# Sequential Substitutions in a Minibinder Directed at a Phage Tail Assembly Protein

The target was a phage tail assembly protein from Chitinibacteraceae, or possibly one domain of it.

Target sequence: MNQDIQFPLVVTLSKPLRFGEEDITELRLREPCAGDFRVLANPQAVLASSLDLAAELAGLPSSVLDRLNTDDTEAVVRAVNPFLFWFR

Starting binder sequence: SEKEMEQAREIHLAALLVQIRAVKYGLTEEEAWNLFKEKAEKIAPDNPELLQESLEKYKPDIEAFMEELNN

The two are predicted to dock like this:
Amino acid sequence: MNQDIQFPLVVTLSKPLRFGEEDITELRLREPCAGDFRVLANPQAVLASSLDLAAELAGLPSSVLDRLNTDDTEAVVRAVNPFLFWFR
Amino acid sequence: SEKEMEQAREIHLAALLVQIRAVKYGLTEEEAWNLFKEKAEKIAPDNPELLQESLEKYKPDIEAFMEELNN
């Protein structure tokens, strides 16, 4: 695993997300702890689980990330992928 | 092994990217599944056990996603 990752990991959004009265222009992902990975135990919703992890690390409700455009969704998924534990 | 862990991580990412690209480009379920298989085969050409496990793992996930997307 890459030991050079600096937290918070910042994903700049190409299209701001509305959260309440505010526009979110970036996601700031904190360092995950072991409990954060429980969302990855569901094998039936891999993309949704990855977005739920990103939302947890950003401190946002998952519903906020449901409005990401596809380019920003890809950026978020690429950002969280190094934190994922692969089963075997 | 570390190589197998990297391959598994890349295949997981491929599954996610295929679902995102299905939305972006309007792929059918068959197109999305075939794209995932192609990506997985390129990622782990030398590990057929990992490939088989990955296809079994991600097929229901991709199928469920595509059914939701198209309905």

Every structure, and every statement below about how well a design binds, came from computation and not from experiment.

## 1. Round 1: E10F

The first round tested E10F, in helix 1 of the binder, with the starting design as the incumbent. All told, the E10F variant was predicted to bind the target much more weakly, and the starting design was kept. Glu10 of the binder had made no lasting contact with the target, so no known interaction was given up. The model of the Phe10 variant was too uncertain to show where the new side chain would go. The substitution replaced a charged side chain with a large hydrophobic one, which may have been poorly suited to this position, but the contacts themselves do not explain so large a loss.

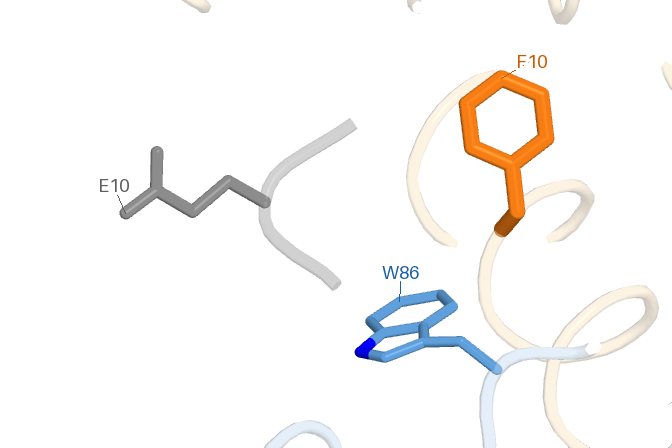
E10F, with the variant laid onto the earlier design's pose: the old side chain is gray, the new one orange, and Trp86 of the target blue. Only one of the repeated predictions is pictured each time, with dashes for its possible hydrogen bonds; the discussion ignores those that don't recur across predictions.

## 2. Round 2: Q19N and D61E

Two substitutions were made together: Q19N in helix 1 of the binder and D61E in helix 3. Following Q19N and D61E, the binder was expected to bind the target less tightly, so neither was carried forward. In the incumbent, binder Gln19 lay against Leu47 of the target, while the side chain of binder Asp61 hydrogen-bonded to the backbone of target Val46 and also touched that residue. Neither replacement could be placed reliably in the model. Both substitutions preserved the general chemistry and altered side-chain length, Asn being shorter than Gln and Glu longer than Asp. This round alone could not show which of the two mattered.

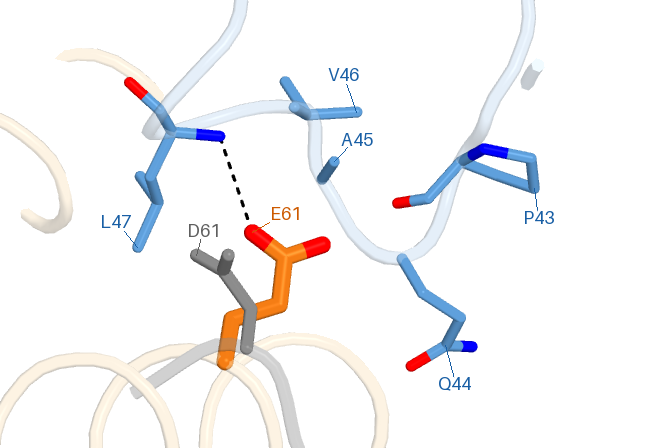
The D61E substitution, shown with Pro43, Gln44, Ala45, Val46 and Leu47 of the target.

## 3. Round 3: D61E

The next round made D61E alone, again on the starting design. According to the prediction, the D61E variant bound the target worse than the incumbent, which therefore stayed in place. With Gln19 untouched, the longer acid at position 61 was enough to bring a loss, although a further contribution from Q19N in the previous round could not be excluded. Asp61 had supplied a side-chain hydrogen bond to the backbone of target Val46; the modelled position of Glu61 was not dependable enough to show whether anything replaced it. Since the charge was unchanged, the extra length of Glu is the likeliest reason.

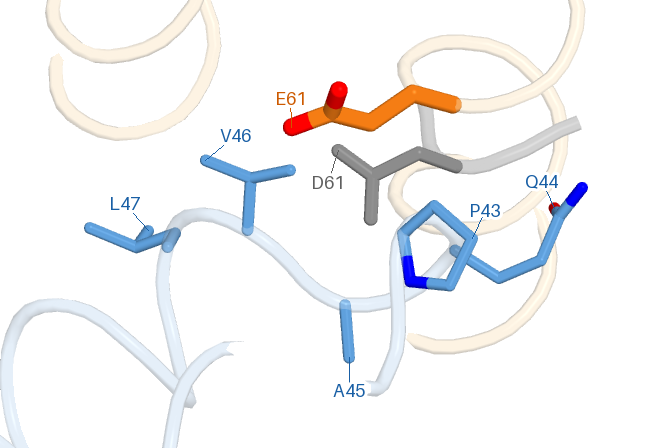
D61E as a single substitution, beside target residues Pro43, Gln44, Ala45, Val46 and Leu47.

## 4. Round 4: L16A

This round shortened a hydrophobic side chain in helix 1 of the binder, L16A. L16A in the binder was likely to give a much better binder than the incumbent, and it was carried forward. Leu16 had rested on Val46, Leu47 and Val77 of the target, and Ala16 kept only marginal contact with all three. Binder His12 also lost its contact with target Leu84. In return, binder Ala8 came to lie against Phe85 and binder Asp61 against Ala45. The gain therefore did not come from better contact at position 16 itself. The smaller side chain may have allowed a slightly different fit elsewhere, but the contacts do not settle the matter.

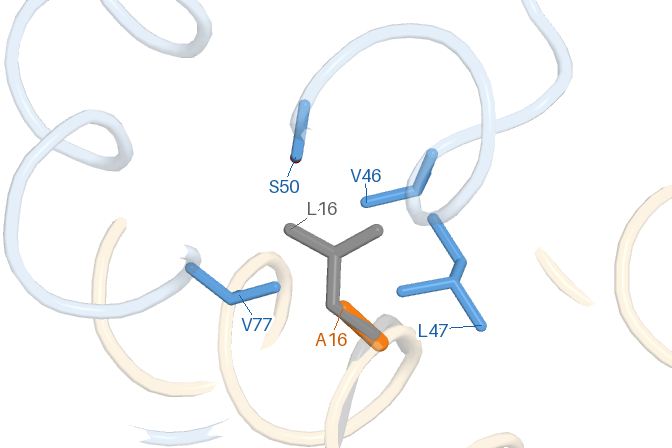
L16A, with Val46, Leu47, Ser50 and Val77 of the target.

## 5. Round 5: L13V and K24A

Two helix 1 substitutions, L13V and K24A, were added to the L16A incumbent. All told, the L13V and K24A variant was predicted to bind the target much more weakly, and both were dropped. Val13 touched the same target residues as Leu13 had: Val77, Arg78 and Asn81. The change at position 24 was starker. Binder Lys24 had formed a salt bridge with target Asp71 and lain against Thr70, whereas Ala24 made no lasting contact. Binder Ile20 also lost its contacts with Glu74 and Val77, while Met5 gained Phe85 and Ala16 gained Val77. Loss of the positive charge facing Asp71 probably contributed, though the two substitutions were never separated.

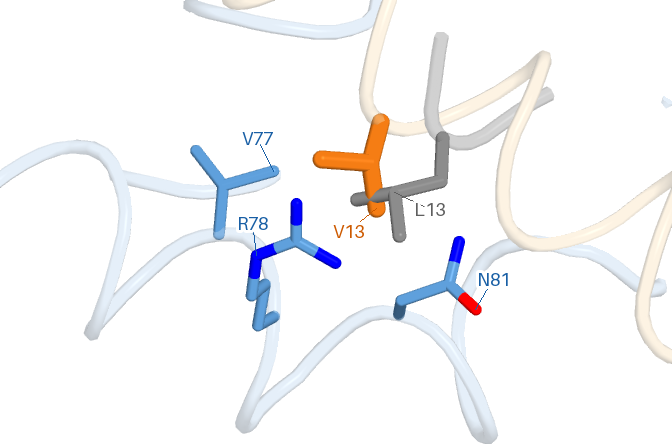
The L13V substitution, with target residues Val77, Arg78 and Asn81.

## 6. Round 6: K57D

Here a single substitution, K57D, reversed the charge at a position in helix 3 of the binder. Following K57D, the binder was expected to bind the target as tightly as the incumbent, which was retained. Lys57 had stood near Arg88 of the target, an unfavorable pairing of two positive charges. Asp57 removed that pairing but formed no lasting contact of its own. Opposite charges might have been expected to attract, yet no salt bridge appeared in the model, which fits the absence of any clear change.

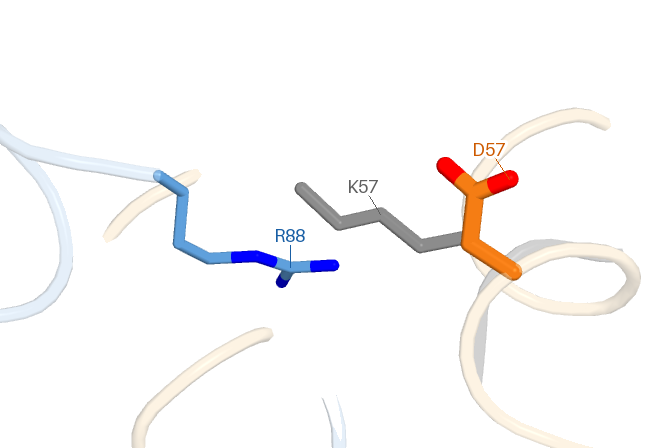
K57D, shown with Arg88 of the target.

## 7. Round 7: L17W and Y58L

The seventh round combined L17W in helix 1 of the binder with Y58L in helix 3. According to the prediction, the L17W and Y58L variant bound the target far worse than the incumbent, and neither substitution was kept. Binder Leu17 had lain against Glu74 of the target, and binder Tyr58 against Val46. The model gave no trustworthy placement for Trp17 or Leu58, so their contacts could not be compared. Trp is much bulkier than Leu and may not have fitted beside Glu74, but the loss of the Tyr58 ring was an equally open explanation at this stage.

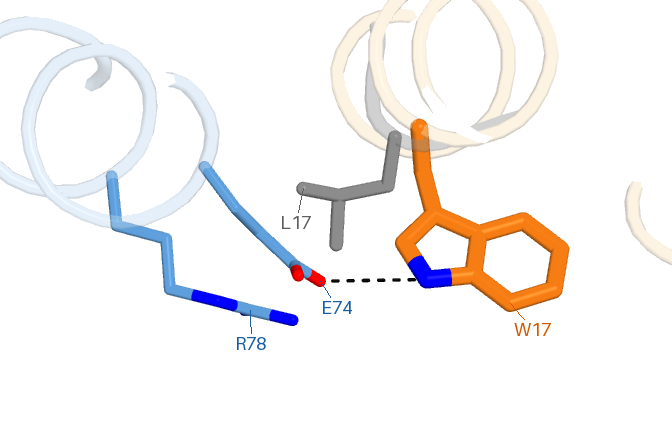
The L17W substitution, with Glu74 and Arg78 of the target.

## 8. Round 8: H12Q

This round replaced a ring with a flexible amide in helix 1 of the binder, H12Q. H12Q in the binder was likely to give a better binder than the incumbent, and it joined L16A in the design carried forward. His12 had touched target Val46 and hydrogen-bonded to Asn81. Gln12 kept both interactions, added a hydrogen bond to the backbone of Asn81, and reached Phe85. Binder Met5 also gained contact with Phe85, while binder Tyr58 lost Val46. The polar amide of Gln probably suited Asn81, itself an amide, while its carbon chain could still lie against hydrophobic neighbors.

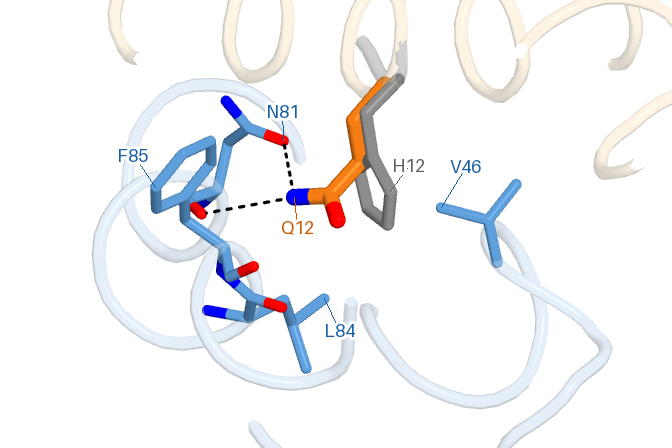
H12Q, with target residues Val46, Asn81, Leu84 and Phe85.

## 9. Round 9: A16M

Position 16 was revisited with A16M, which put a long hydrophobic side chain where Ala now stood. All told, the A16M variant was predicted to bind the target no differently, and Ala16 was retained. Ala16 touched only Val46 of the target in this incumbent. Met16 reached Val46, Leu47, Ser50, Val77 and Asn81, and binder Tyr58 regained Val46. So much added contact without a predicted benefit suggests that filling this space was not in itself what the interface lacked.

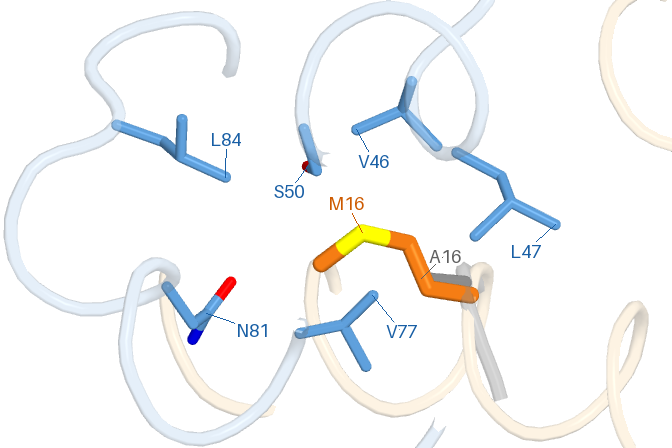
A16M, with Val46, Leu47, Ser50, Val77, Asn81 and Leu84 of the target.

## 10. Round 10: R9E and K57R

Two charged positions were changed together: R9E in helix 1 of the binder and K57R in helix 3. Following R9E and K57R, the binder was expected to bind the target more tightly, and both substitutions were carried forward. The backbone of binder residue 9 hydrogen-bonded to Asn81 before and after, and its side chain stayed against Phe85. Glu9 added contact and a hydrogen bond with Trp86, which Met5 also came to touch. Lys57 had only grazed Arg88, whereas Arg57 lay against Gln44 and hydrogen-bonded to both its side chain and its backbone. The new polar contacts at both sites plausibly helped, but their shares could not be divided.

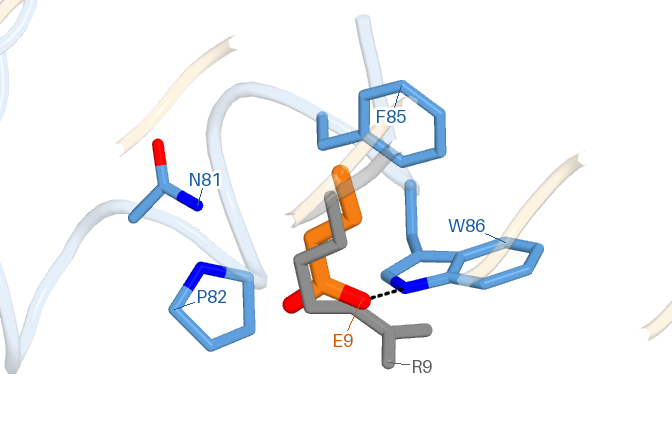
The R9E substitution, with Asn81, Pro82, Phe85 and Trp86 of the target.

## 11. Round 11: A16K

A third side chain was tried at position 16 of the binder, this time a charged one, through A16K. According to the prediction, the A16K variant bound the target far worse than the incumbent, so Ala16 stayed. Lys16 touched Val46, Leu47 and Val77 and hydrogen-bonded to Ser50 and Asn81, all more than Ala16 had managed with Val46 alone. Meanwhile, binder Met5 and Glu9 lost their contacts with Trp86, including the Glu9 hydrogen bond. Met, of similar length but uncharged, had been tolerated here in an earlier incumbent, so the likely fault was a positive charge set among hydrophobic target residues.

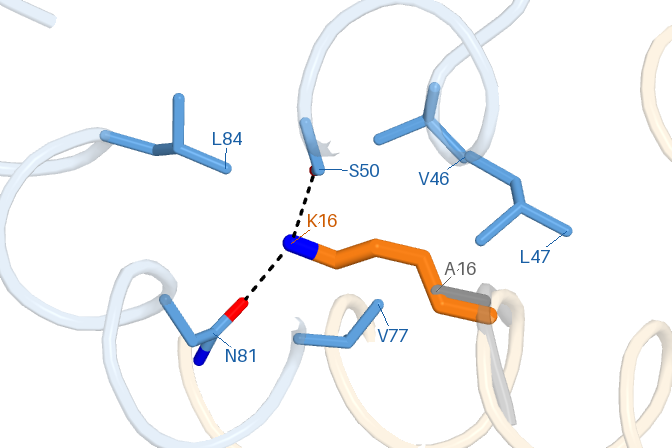
A16K, shown with target residues Val46, Leu47, Ser50, Val77, Asn81 and Leu84.

## 12. Round 12: A15Q

The neighboring position in helix 1 of the binder was tested next, with A15Q. A15Q in the binder was likely to give a much poorer binder than the incumbent, and it was not adopted. Ala15 had made only fleeting contact with target Val46; Gln15 lay firmly against it, and binder Ala16 gained Leu47. Across the interface, however, Arg57 lost its contact with Gln44 and its hydrogen bond to that residue's backbone, and Asp61 lost its hydrogen bond to the backbone of Val46. The larger side chain probably disturbed the fit of helix 3, at a cost greater than the local gain.

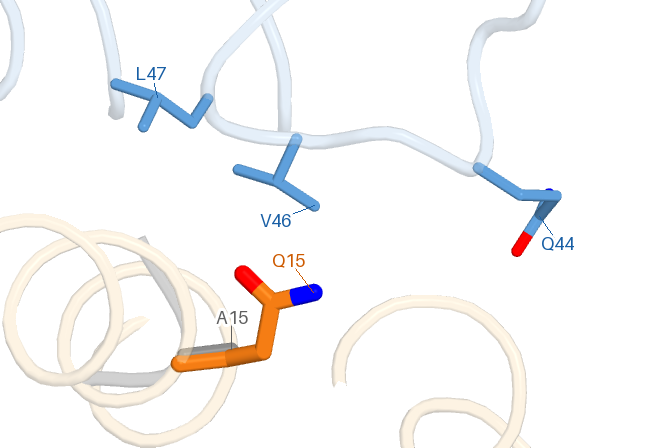
A15Q, with Gln44, Val46 and Leu47 of the target.

## 13. Round 13: I20Y and V23Y

Two aliphatic residues in helix 1 of the binder were exchanged for aromatic ones, I20Y and V23Y. All told, the I20Y and V23Y variant was predicted to bind the target more weakly, and both were set aside. Tyr20 kept Leu47, Thr70, Thr73 and Glu74 and gained a hydrogen bond to Thr73, but it lost Val77, which binder Leu17 then touched. Tyr23 lost the contact Val23 had made with Thr70. Binder Lys24 also gave up Thr70 and its salt bridge with Asp71. The bulkier rings may have disturbed these neighboring contacts, though the effect could not be assigned to either one.

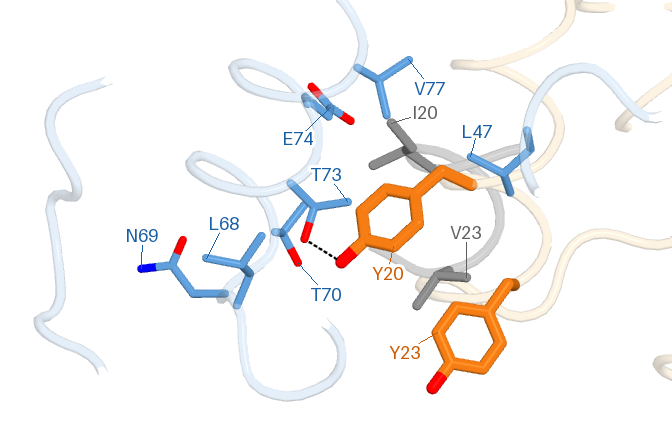
I20Y and V23Y, with target residues Leu47, Leu68, Asn69, Thr70, Thr73, Glu74 and Val77.

## 14. Round 14: E9L and R57D

Both positions altered in round 10 were changed again, with E9L and R57D. Following E9L and R57D, the binder was expected to bind the target less tightly, so Glu9 and Arg57 remained. Leu9 kept the backbone hydrogen bond to Asn81 and touched Pro82 and Phe85, but it lost all contact with Trp86. Asp57 retained none of Arg57's interactions with Gln44. Binder Gln12 gained a hydrogen bond to the backbone of Asn81, while Val23 lost Thr70. The loss of polar side-chain interactions at both sites is a reasonable explanation, with the balance between them unknown.

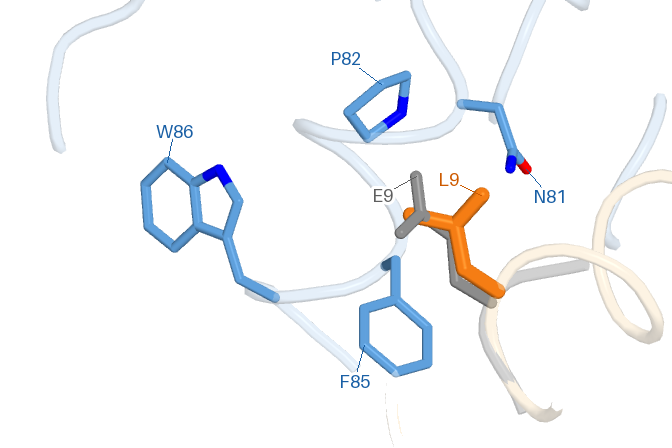
The E9L substitution, with Asn81, Pro82, Phe85 and Trp86 of the target.

## 15. Round 15: E9L and F65L

E9L was then paired with F65L, in helix 3 of the binder. According to the prediction, the E9L and F65L variant bound the target far worse than the incumbent, and both were rejected. Leu9 again kept the backbone hydrogen bond to Asn81 and contact with Phe85 but lost Trp86, which Met5 also ceased to touch. Phe65 had lain against target Leu47; the smaller Leu65 made no lasting contact. Gln12 gained a hydrogen bond to the backbone of Asn81 and Tyr58 gained Val46, while Val23 lost Thr70. Losing the aromatic ring beside Leu47 may have added to the harm, but F65L was not tested alone.

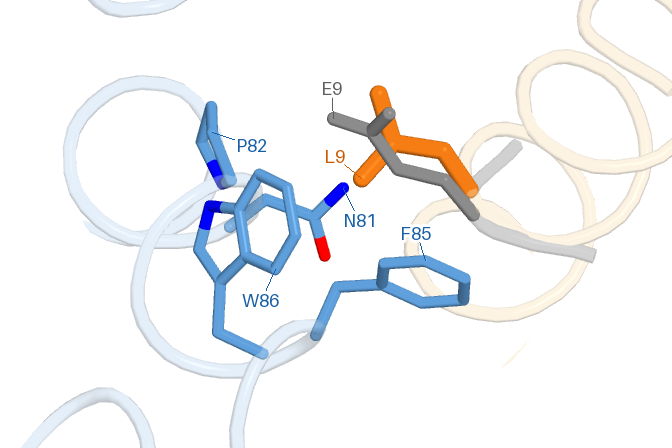
E9L from the pair with F65L, beside target residues Asn81, Pro82, Phe85 and Trp86.

## 16. Round 16: L17Y

This round made one substitution, L17Y, in helix 1 of the binder. L17Y in the binder was likely to give a much poorer binder than the incumbent, and Leu17 was kept. Leu17 had lain against target Glu74, and the model could not place Tyr17 with any assurance. Here position 17 was changed alone, which strengthens the suspicion raised by L17W that a large aromatic side chain was unsuitable there. The effect of Y58L in that earlier pair remained unresolved.

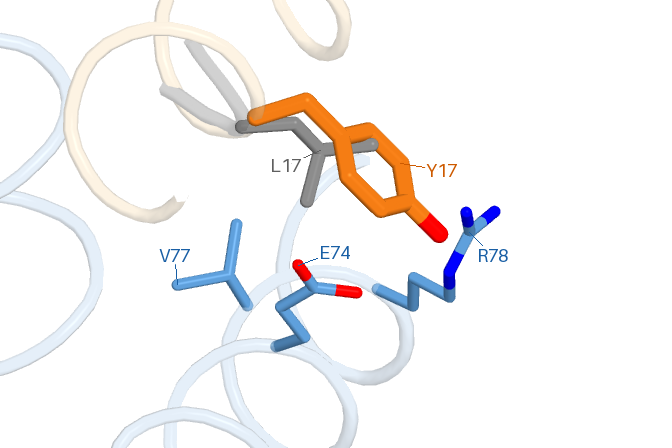
L17Y, with the variant laid onto the earlier design's pose and Glu74, Val77 and Arg78 of the target drawn.

The best design overall was thus the one reached in round 10, carrying L16A, H12Q, R9E and K57R. It was predicted to bind far better than the starting design.

Final binder sequence: SEKEMEQAEEIQLAAALVQIRAVKYGLTEEEAWNLFKEKAEKIAPDNPELLQESLERYKPDIEAFMEELNN

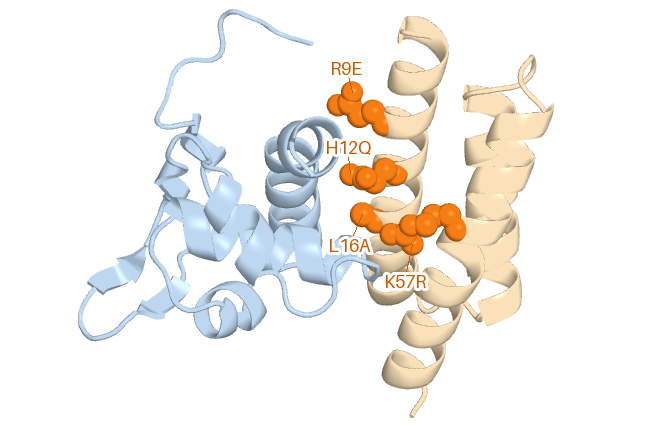
The whole final complex, with the target pale blue, the binder pale orange, and the side chains that differ from the start shown as orange spheres.

## What This Target Wants from a Binder

The predictions favored a helix 1 that met the target's hydrophobic surface with side chains of modest size. Position 16 did best with Ala or, equally, Met; Leu was poorer and Lys much poorer, so a charge there is best avoided. Position 15 favored small Ala over Gln, and position 17 favored Leu, with Tyr predicted to be costly. Ile20 and Val23 were better left aliphatic than both changed to Tyr.

Polar side chains were favored where they had a partner. Gln12 served Asn81 while touching Val46 and Phe85. Glu9 paired with Trp86, and Arg57 with Gln44, though their benefits were seen only in combination. Lys24 is worth keeping opposite Asp71, with the caution that its removal was tested only alongside L13V. Asp61 should keep its short acidic side chain, which reached the backbone of Val46; Glu was predicted to be worse.

Phe65 appeared useful against Leu47, again from a paired test only. Finally, added contact was a poor guide by itself: A16K and A15Q both gained local contacts, yet were predicted to bind far worse.